# Mutating a minibinder against a Streptomyces ATP-binding protein

The target is an ATP-binding protein from Streptomyces.

Target sequence: MRGVPARAAEARNFVHDLLHRTASPVDDLALVDALLVTTELVTNAQRHAGGLTGFTARIVDGYLELAVEDGSEHCPTAPAPRRPGTTGGYGWPLIQRLARTVDIALTATGKTIRVTLPL

Starting binder: DEYADLAARVLLSDFDITVDDEQFEEVYNAFARFRRSRSKSSLEAIAKVLGEISGDSDEVKDFLGLN

Predicted complex (target, then binder):
Amino acid sequence: MRGVPARAAEARNFVHDLLHRTASPVDDLALVDALLVTTELVTNAQRHAGGLTGFTARIVDGYLELAVEDGSEHCPTAPAPRRPGTTGGYGWPLIQRLARTVDIALTATGKTIRVTLPL
Amino acid sequence: DEYADLAARVLLSDFDITVDDEQFEEVYNAFARFRRSRSKSSLEAIAKVLGEISGDSDEVKDFLGLN
Repeated sequence: MRGVPARAAEARNFVHDLLHRTASPVDDLALVDALLVTTELVTNAQRHAGGLTGFTARIVDGYLELAVEDGSEHCPTAPAPRRPGTTGGYGWPLIQRLARTVDIALTATGKTIRVTLPL
Repeated sequence: DEYADLAARVLLSDFDITVDDEQFEEVYNAFARFRRSRSKSSLEAIAKVLGEISGDSDEVKDFLGLN
């Protein structure tokens, strides 16, 4: 995808369509994992970094590569210890659990978070 | 099952769905079954559990890749 998605749903639709166009079928777990990670990457940039300045998704050597750019040099961190009944703050731990690789590159104007997911 | 715990929490947060402990366990168990089976029917079961908690949602089904 080129152009910055205005909403996480737009990024999810792009990733969904990308994965459905592959020559090899992607199982449903891999698809759901990709959509969860896409959502969390986009919402992290929107909530904590003032919005996305870039988004890319592509398939490289059988992996999904996701990259999000934003204008913040602040890196994601794990939440405080879990409390019963809480549902917020778990996106970064989920990304780290699911990703094959996670790379954060600081730039002159912010950062790029690059994630690869197995398919 | 760490996946089921994280996935359930992230999804519920993404859709602003408030749950009690029993409801959380239902969502958690649905994700745990889905992780093990990887089947479309177990994925549909996640959507069914969420529909019982928060009402049917095309947005949730779209999120799960069911539509």

Every structure and binding outcome here is computed, not measured.

## Trial 1: V10T/F34L

Problem: Binder V10 packs against target E40, Y90 and L94, and binder F34 against target D28, L29 and V32. Is V10T/F34L predicted to bind better or worse than the parent, the best design so far?

Solution: Worse; predicted binding drops, and the starting design remains the parent. T10 trades packing on target Y90 for a hydrogen bond to its backbone, and L34 loses target D28. Thinner packing may contribute, but gains elsewhere leave the cause unclear.

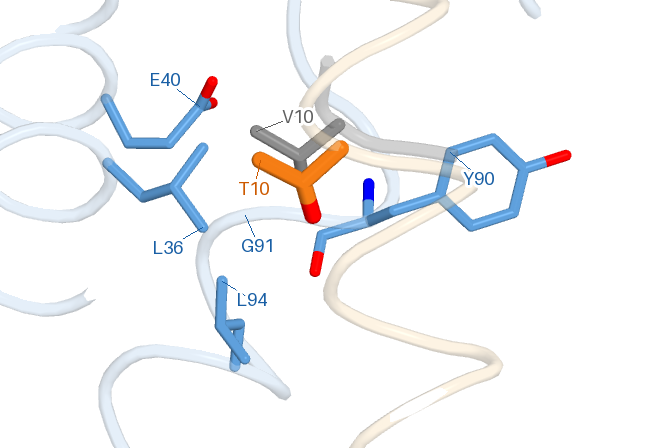
V10T near target E40, Y90 and L94, with the old side chain gray, the new one orange and target residues blue. These views use one predicted model apiece and draw its polar contacts as dashes; some don't hold up in repeat predictions, and the text doesn't count them.

## Trial 2: E2S/Y3F/F34N/R38Q

Problem: Binder E2 and R38 form salt bridges with target R97 and D27, respectively. Binder Y3 hydrogen-bonds to target D33, and binder F34 covers target L29 and V32. How does E2S/Y3F/F34N/R38Q compare?

Solution: It is predicted to bind far more weakly, with no reliable placement on the target. Removing charges, a hydroxyl and a hydrophobic ring together probably costs too much.

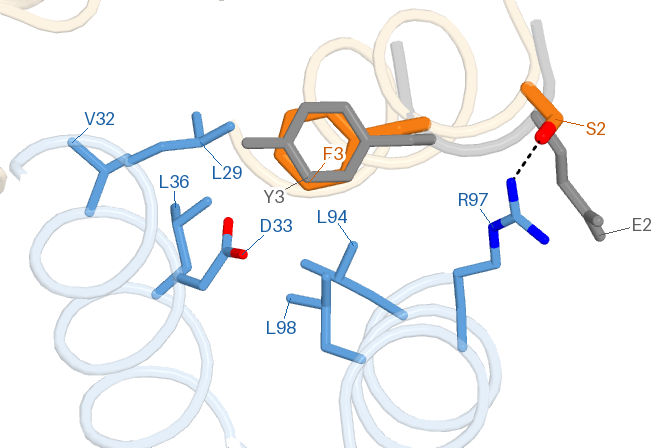
Y3F and E2S near target L29, D33 and R97.

## Trial 3: L6D/R35Y

Problem: Binder L6 lies against target Y90, P93, L94 and R97, while binder R35 sits near the like-charged target R97. Does L6D/R35Y raise, lower or preserve predicted binding?

Solution: It lowers it sharply, and the binding geometry becomes uncertain. Burying aspartate against a largely hydrophobic patch is a plausible cause, although Y35 may contribute.

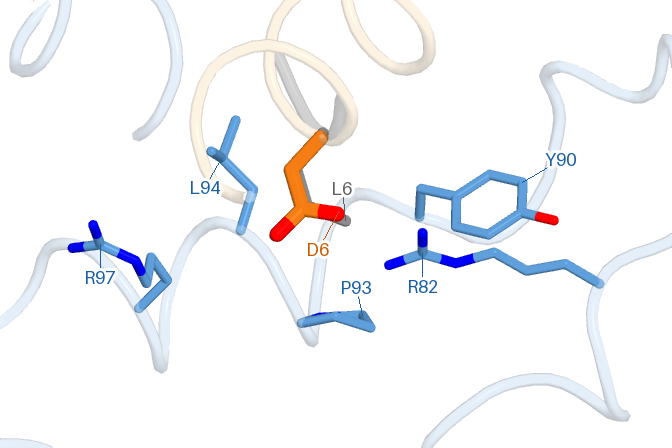
L6D, laid onto the parent's pose, near target Y90, P93, L94 and R97.

## Trial 4: V10Y/S39N

Problem: Binder V10 meets target E40, Y90 and L94, and binder S39 grazes target D28. Is V10Y/S39N better or worse?

Solution: Neither; predicted binding is about the same, so the parent stays. Y10 additionally reaches target T39 and G91 and hydrogen-bonds to target E40, while N39 remains peripheral. The extra contacts bring no evident benefit.

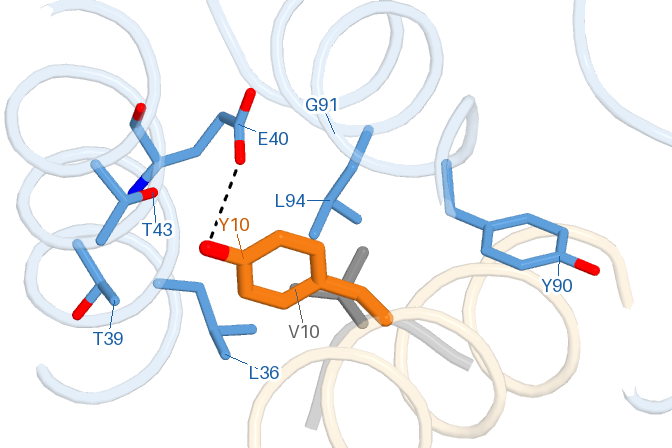
V10Y near target T39, E40, Y90 and G91.

## Trial 5: R9L/R35F

Problem: Binder R9 rests on target Y90, and binder R35 lies near target R97. How does R9L/R35F bind compared with the parent?

Solution: Far more weakly in the prediction, which finds no dependable pose. Leucine may poorly replace arginine's long reach over the tyrosine ring, or an aromatic residue may not suit position 35.

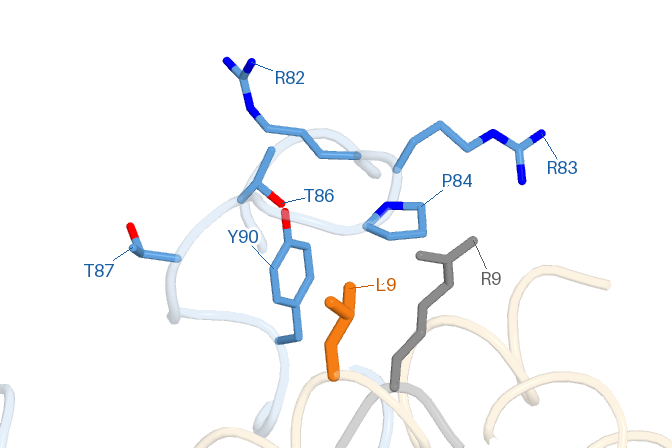
R9L near target R82, T87 and Y90.

## Trial 6: D14M/R38W

Problem: Binder D14 sits near the like-charged target E40. Binder R38 pairs with target D27 and packs on target L29. What does D14M/R38W do to predicted binding?

Solution: It lowers it greatly. M14 reaches target T39, and W38 keeps target L29 but loses the salt bridge. Losing a positive charge beside the target's acidic D27 may outweigh any relief near its E40.

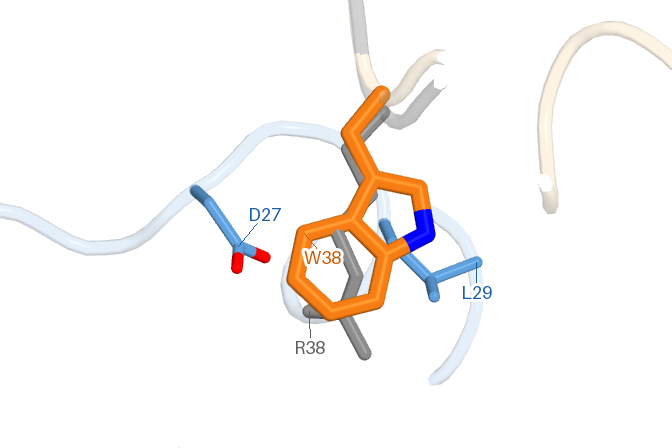
R38W beside target D27 and L29.

## Trial 7: V10T/R35A/K61R/L64F

Problem: Binder V10 packs on target E40, Y90 and L94, and binder R35 is near target R97. Binder K61 has no stable contact, and binder L64 brushes target V32. Is V10T/R35A/K61R/L64F better or worse?

Solution: Better; predicted binding improves, and this becomes the parent. T10 hydrogen-bonds to the backbone of target Y90, A35 removes a likely repulsion, and F64 packs on target V32, while R61 stays uninvolved. Each of these interface changes could help, but none is tested alone.

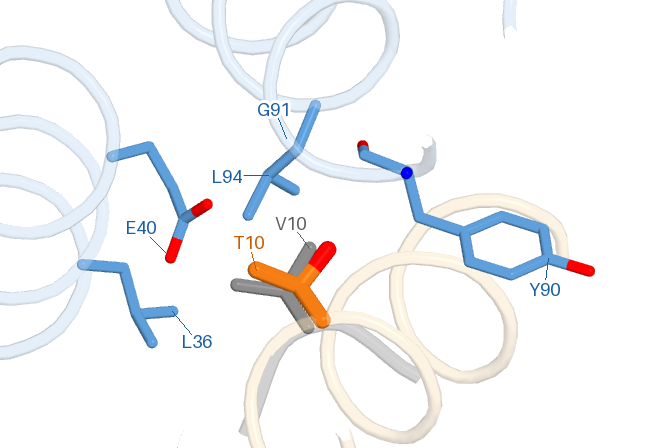
V10T near target E40, Y90 and L94.

## Trial 8: L6F/D14G/F34H/F63Y

Problem: Binder L6 contacts target P93, L94 and R97, and binder D14 neighbors target E40. Binder F34 covers target D28, L29 and V32, and binder F63 covers target R12, L36 and T39. How does L6F/D14G/F34H/F63Y compare?

Solution: It is predicted to bind much more weakly, in a shifted pose. F6 moves toward target L36 and E40, H34 hardly reaches target L29, and binder T10 loses its hydrogen bond. Reshaping several hydrophobic anchors probably spoils the fit.

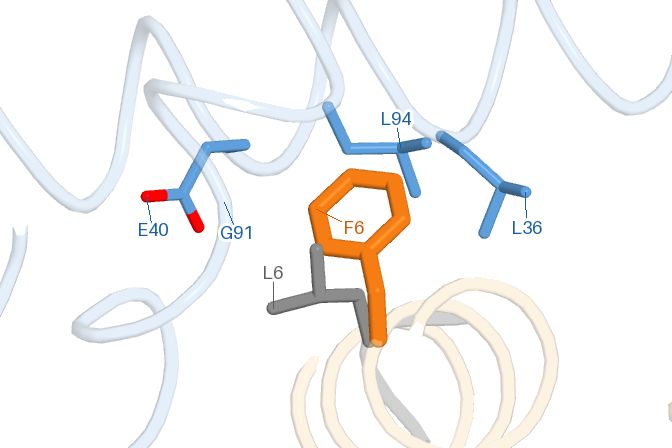
L6F, with the old binder laid onto the new pose, near target L36, E40, G91 and L94.

## Trial 9: A7F/T10W

Problem: Binder A7 lightly touches target L36 and L94, and binder T10 hydrogen-bonds to the backbone of target Y90. Does A7F/T10W raise, lower or preserve predicted binding?

Solution: It lowers it steeply. F7 packs on target V32 and L36, and W10 hydrogen-bonds to target E40, but binder L6 loses target P93 and R97. Tyrosine is tolerated at position 10 in trial 4, so two large rings together may be what displaces the helix.

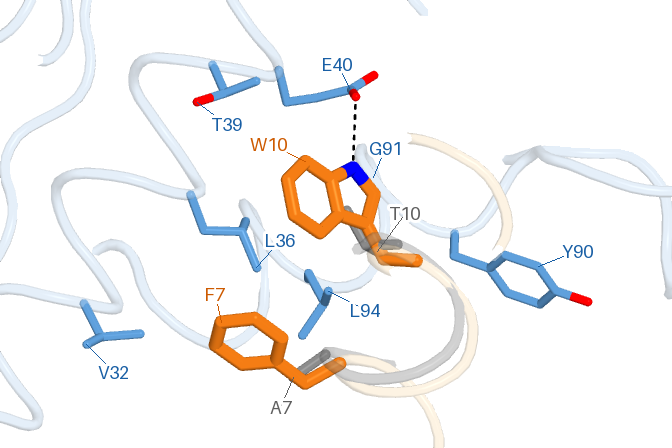
T10W and A7F near target V32, L36, E40 and Y90.

## Trial 10: F34W/R38E/S39T/F63N

Problem: Binder F34 covers target L29 and V32, binder R38 pairs with target D27, binder S39 skims target D28, and binder F63 rests on target R12, L36 and T39. Is F34W/R38E/S39T/F63N better or worse?

Solution: Far worse; predicted binding drops and no pose is convincing. E38 would likely repel the target's D27 and D28, and N63 gives up a broad hydrophobic face.

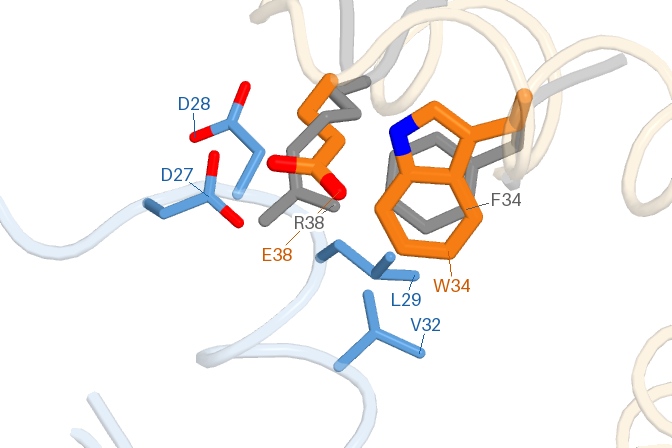
F34W and R38E near target D27, D28, L29 and V32.

## Trial 11: L43M/F63M

Problem: Binder L43 packs on target V32, and binder F63 on target R12, L36 and T39. How does L43M/F63M compare?

Solution: It is predicted to bind more weakly. M43 adds target D28, while M63 keeps target L36 but exchanges R12 and T39 for L35. Flexible methionine may cover this surface less well than a flat ring.

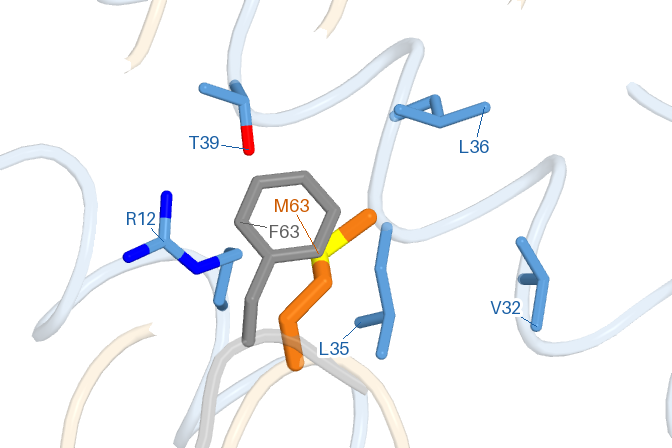
F63M near target R12, L35, L36 and T39.

## Trial 12: L43K/F63M/F64Y/G65H

Problem: Binder L43 and F64 both meet target V32, binder F63 spans target R12, L36 and T39, and binder G65 grazes target H16. What does L43K/F63M/F64Y/G65H do to predicted binding?

Solution: It lowers it substantially. K43 forms a salt bridge with target D28, M63 retains only target R12, Y64 hydrogen-bonds to target T39, and H65 packs on target H16 and L35. Neither K43 nor Y64 covers target V32, a loss the new polar contacts apparently cannot repay.

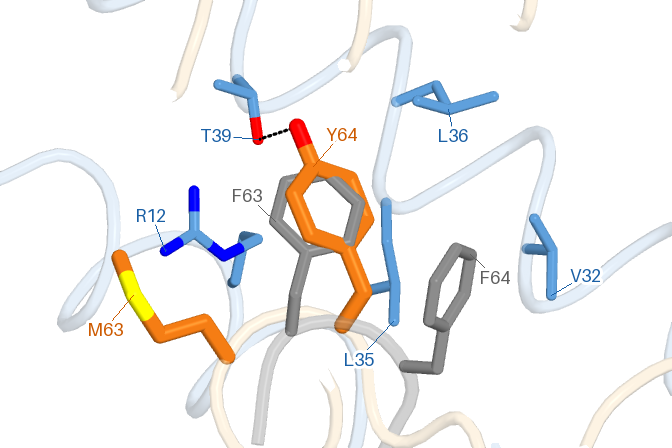
F63M and F64Y near target R12, V32, L36 and T39.

## Trial 13: F34L/R38K

Problem: Binder F34 packs on target D28, L29 and V32, and binder R38 forms a salt bridge with target D27. Is F34L/R38K better or worse?

Solution: Better; predicted binding improves, and both mutations are carried forward. L34 keeps the ring's partners. K38 lacks the salt bridge but packs on target D27 and L29, and its backbone hydrogen-bonds to that of target D28. Binder Y3 and F31 also gain packing, suggesting a closer fit. Since F34L also appears in the weaker variant of trial 1, context seems to matter.

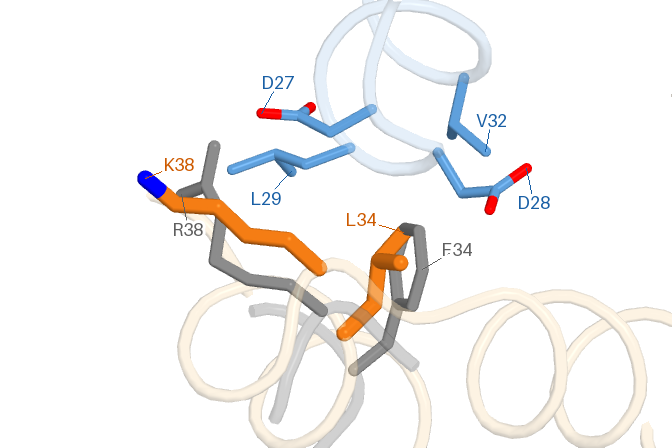
F34L and R38K near target D27, D28, L29 and V32.

## Trial 14: R9E/K38E

Problem: Binder R9 lies on target Y90, and binder K38 against target D27, D28 and L29. How does R9E/K38E compare?

Solution: It is predicted to bind more weakly. E9 leaves target Y90 and only brushes target T87, while E38 has no lasting contact. Binder K40 also loses its backbone hydrogen bond to target D28, consistent with repulsion from this acidic patch.

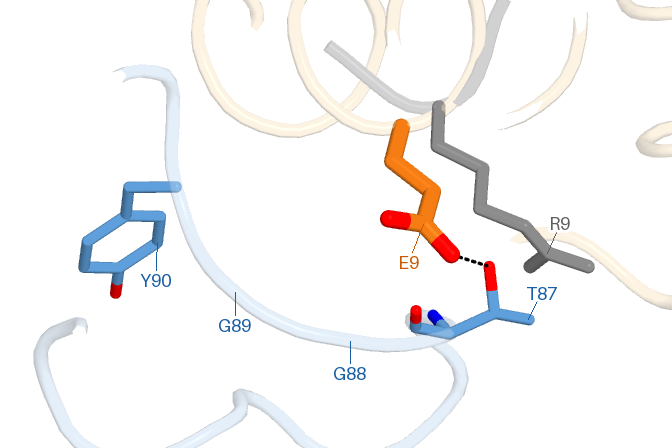
R9E near target T87, G88 and Y90.

## Trial 15: D14Q/A35Q

Problem: Binder D14 still sits near target E40, and binder A35 just reaches target L29. Does D14Q/A35Q raise, lower or preserve predicted binding?

Solution: It raises it, giving a new parent. Q14 hydrogen-bonds to target E40 and the backbone of target L36, and packs on target T39. Q35 stays marginal, and binder E2 loses its salt bridge. Replacing repulsion with hydrogen bonds is the likeliest explanation, though D14Q is not tested alone.

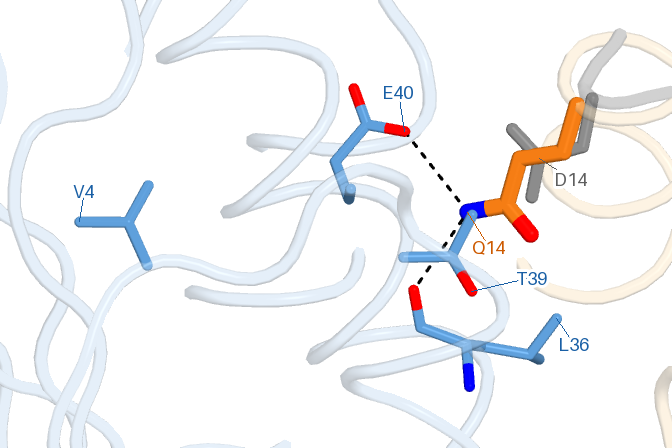
D14Q near target L36, T39 and E40.

## Trial 16: E2F/A7V/K40F/L43Q

Problem: Binder E2 grazes target R97, and binder A7 grazes target L36 and L94. Binder K40 packs on target D28 and hydrogen-bonds to it through the backbone, while binder L43 contacts target D28 and V32. Is E2F/A7V/K40F/L43Q better or worse?

Solution: Far worse; predicted binding falls, with no trustworthy pose. The mutations may mismatch the surface, putting a hydrophobic ring by the target's acidic D28 and a polar amide by its V32.

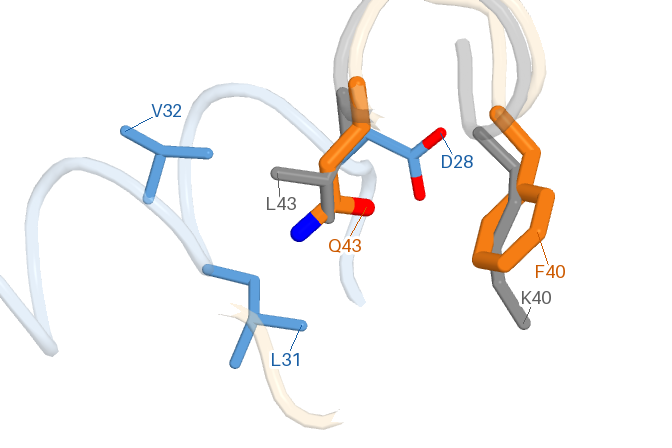
L43Q and K40F near target D28, L31 and V32.

## Trial 17: R9Y/L34M/K40L/L43Q

Problem: Binder R9 rests on target Y90, while binder L34, K40 and L43 surround target D28, with L34 and L43 also meeting target V32. How does R9Y/L34M/K40L/L43Q compare?

Solution: It is predicted to bind far more weakly. Y9 keeps target Y90 and Q43 hydrogen-bonds to target D28, but M34 and L40 largely withdraw from D28. Binder K38 loses its backbone hydrogen bond too, so the grip on the acidic patch probably loosens.

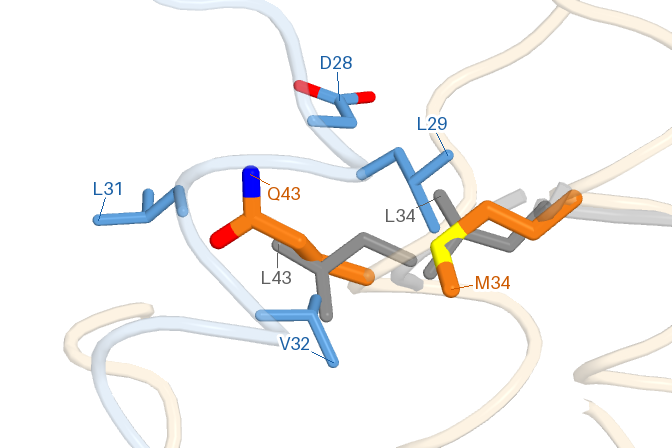
L43Q and L34M near target D28, L29, L31 and V32.

## Trial 18: T10V/V19A/E26K/K40R

Problem: Binder T10 hydrogen-bonds to the backbone of target Y90, binder K40 holds target D28, and binder V19 and E26 make no consistent contact. What does T10V/V19A/E26K/K40R do to predicted binding?

Solution: It roughly preserves it, and the parent stays. V10 swaps the hydrogen bond for packing on target E40 and Y90, and R40 keeps lysine's contacts while adding a salt bridge to target D28. A19 and K26 stay out of contact. These conservative interface changes appear to balance out.

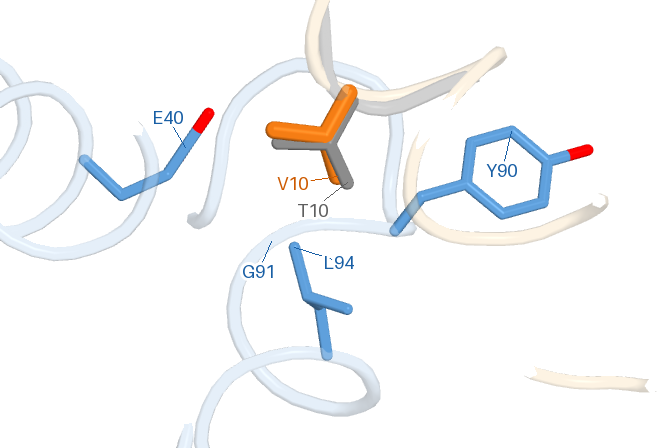
T10V near target E40, Y90 and L94.

## The best design and what the target wants

The best design comes from trial 15 and carries V10T/D14Q/F34L/R35Q/R38K/K61R/L64F. It is predicted to bind far better than the starting design, with a confidently modelled interface.

Final binder: DEYADLAARTLLSQFDITVDDEQFEEVYNAFARLQRSKSKSSLEAIAKVLGEISGDSDEVRDFFGLN

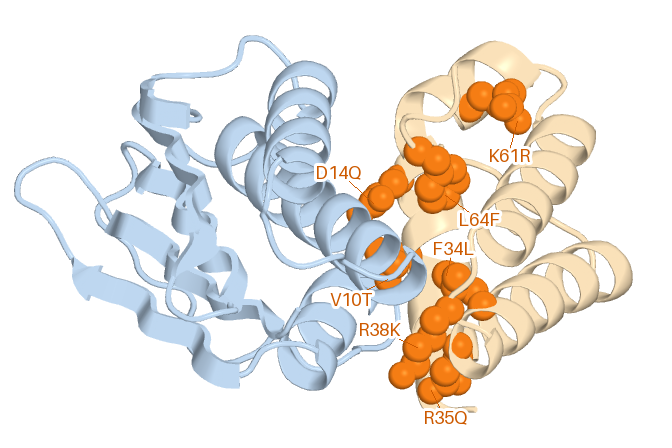
The final complex, with the target pale blue, the binder pale orange and side chains that differ from the start as orange spheres.

The predictions favor covering the target's hydrophobic surface. Binder Y3 and L6 meet target L94, with Y3 also hydrogen-bonding to target D33. Binder L34, L43 and F64 cover target V32, while binder L11, F31 and F63 cover target L36. Binder R9 lies on target Y90, and position 10 accepts threonine or valine.

At the acidic sites, the predictions favor positive side chains at binder positions 38 and 40, near target D27 and D28, and a neutral hydrogen-bonding glutamine at position 14, near target E40. Alanine or glutamine appears to suit position 35.

They disfavor acidic residues at binder positions 6, 9 and 38, paired large rings at 7 and 10, aromatics at 35, hydrophobic residues at 40, and replacing L43 or F63. Because every trial combines mutations, these preferences remain inferences.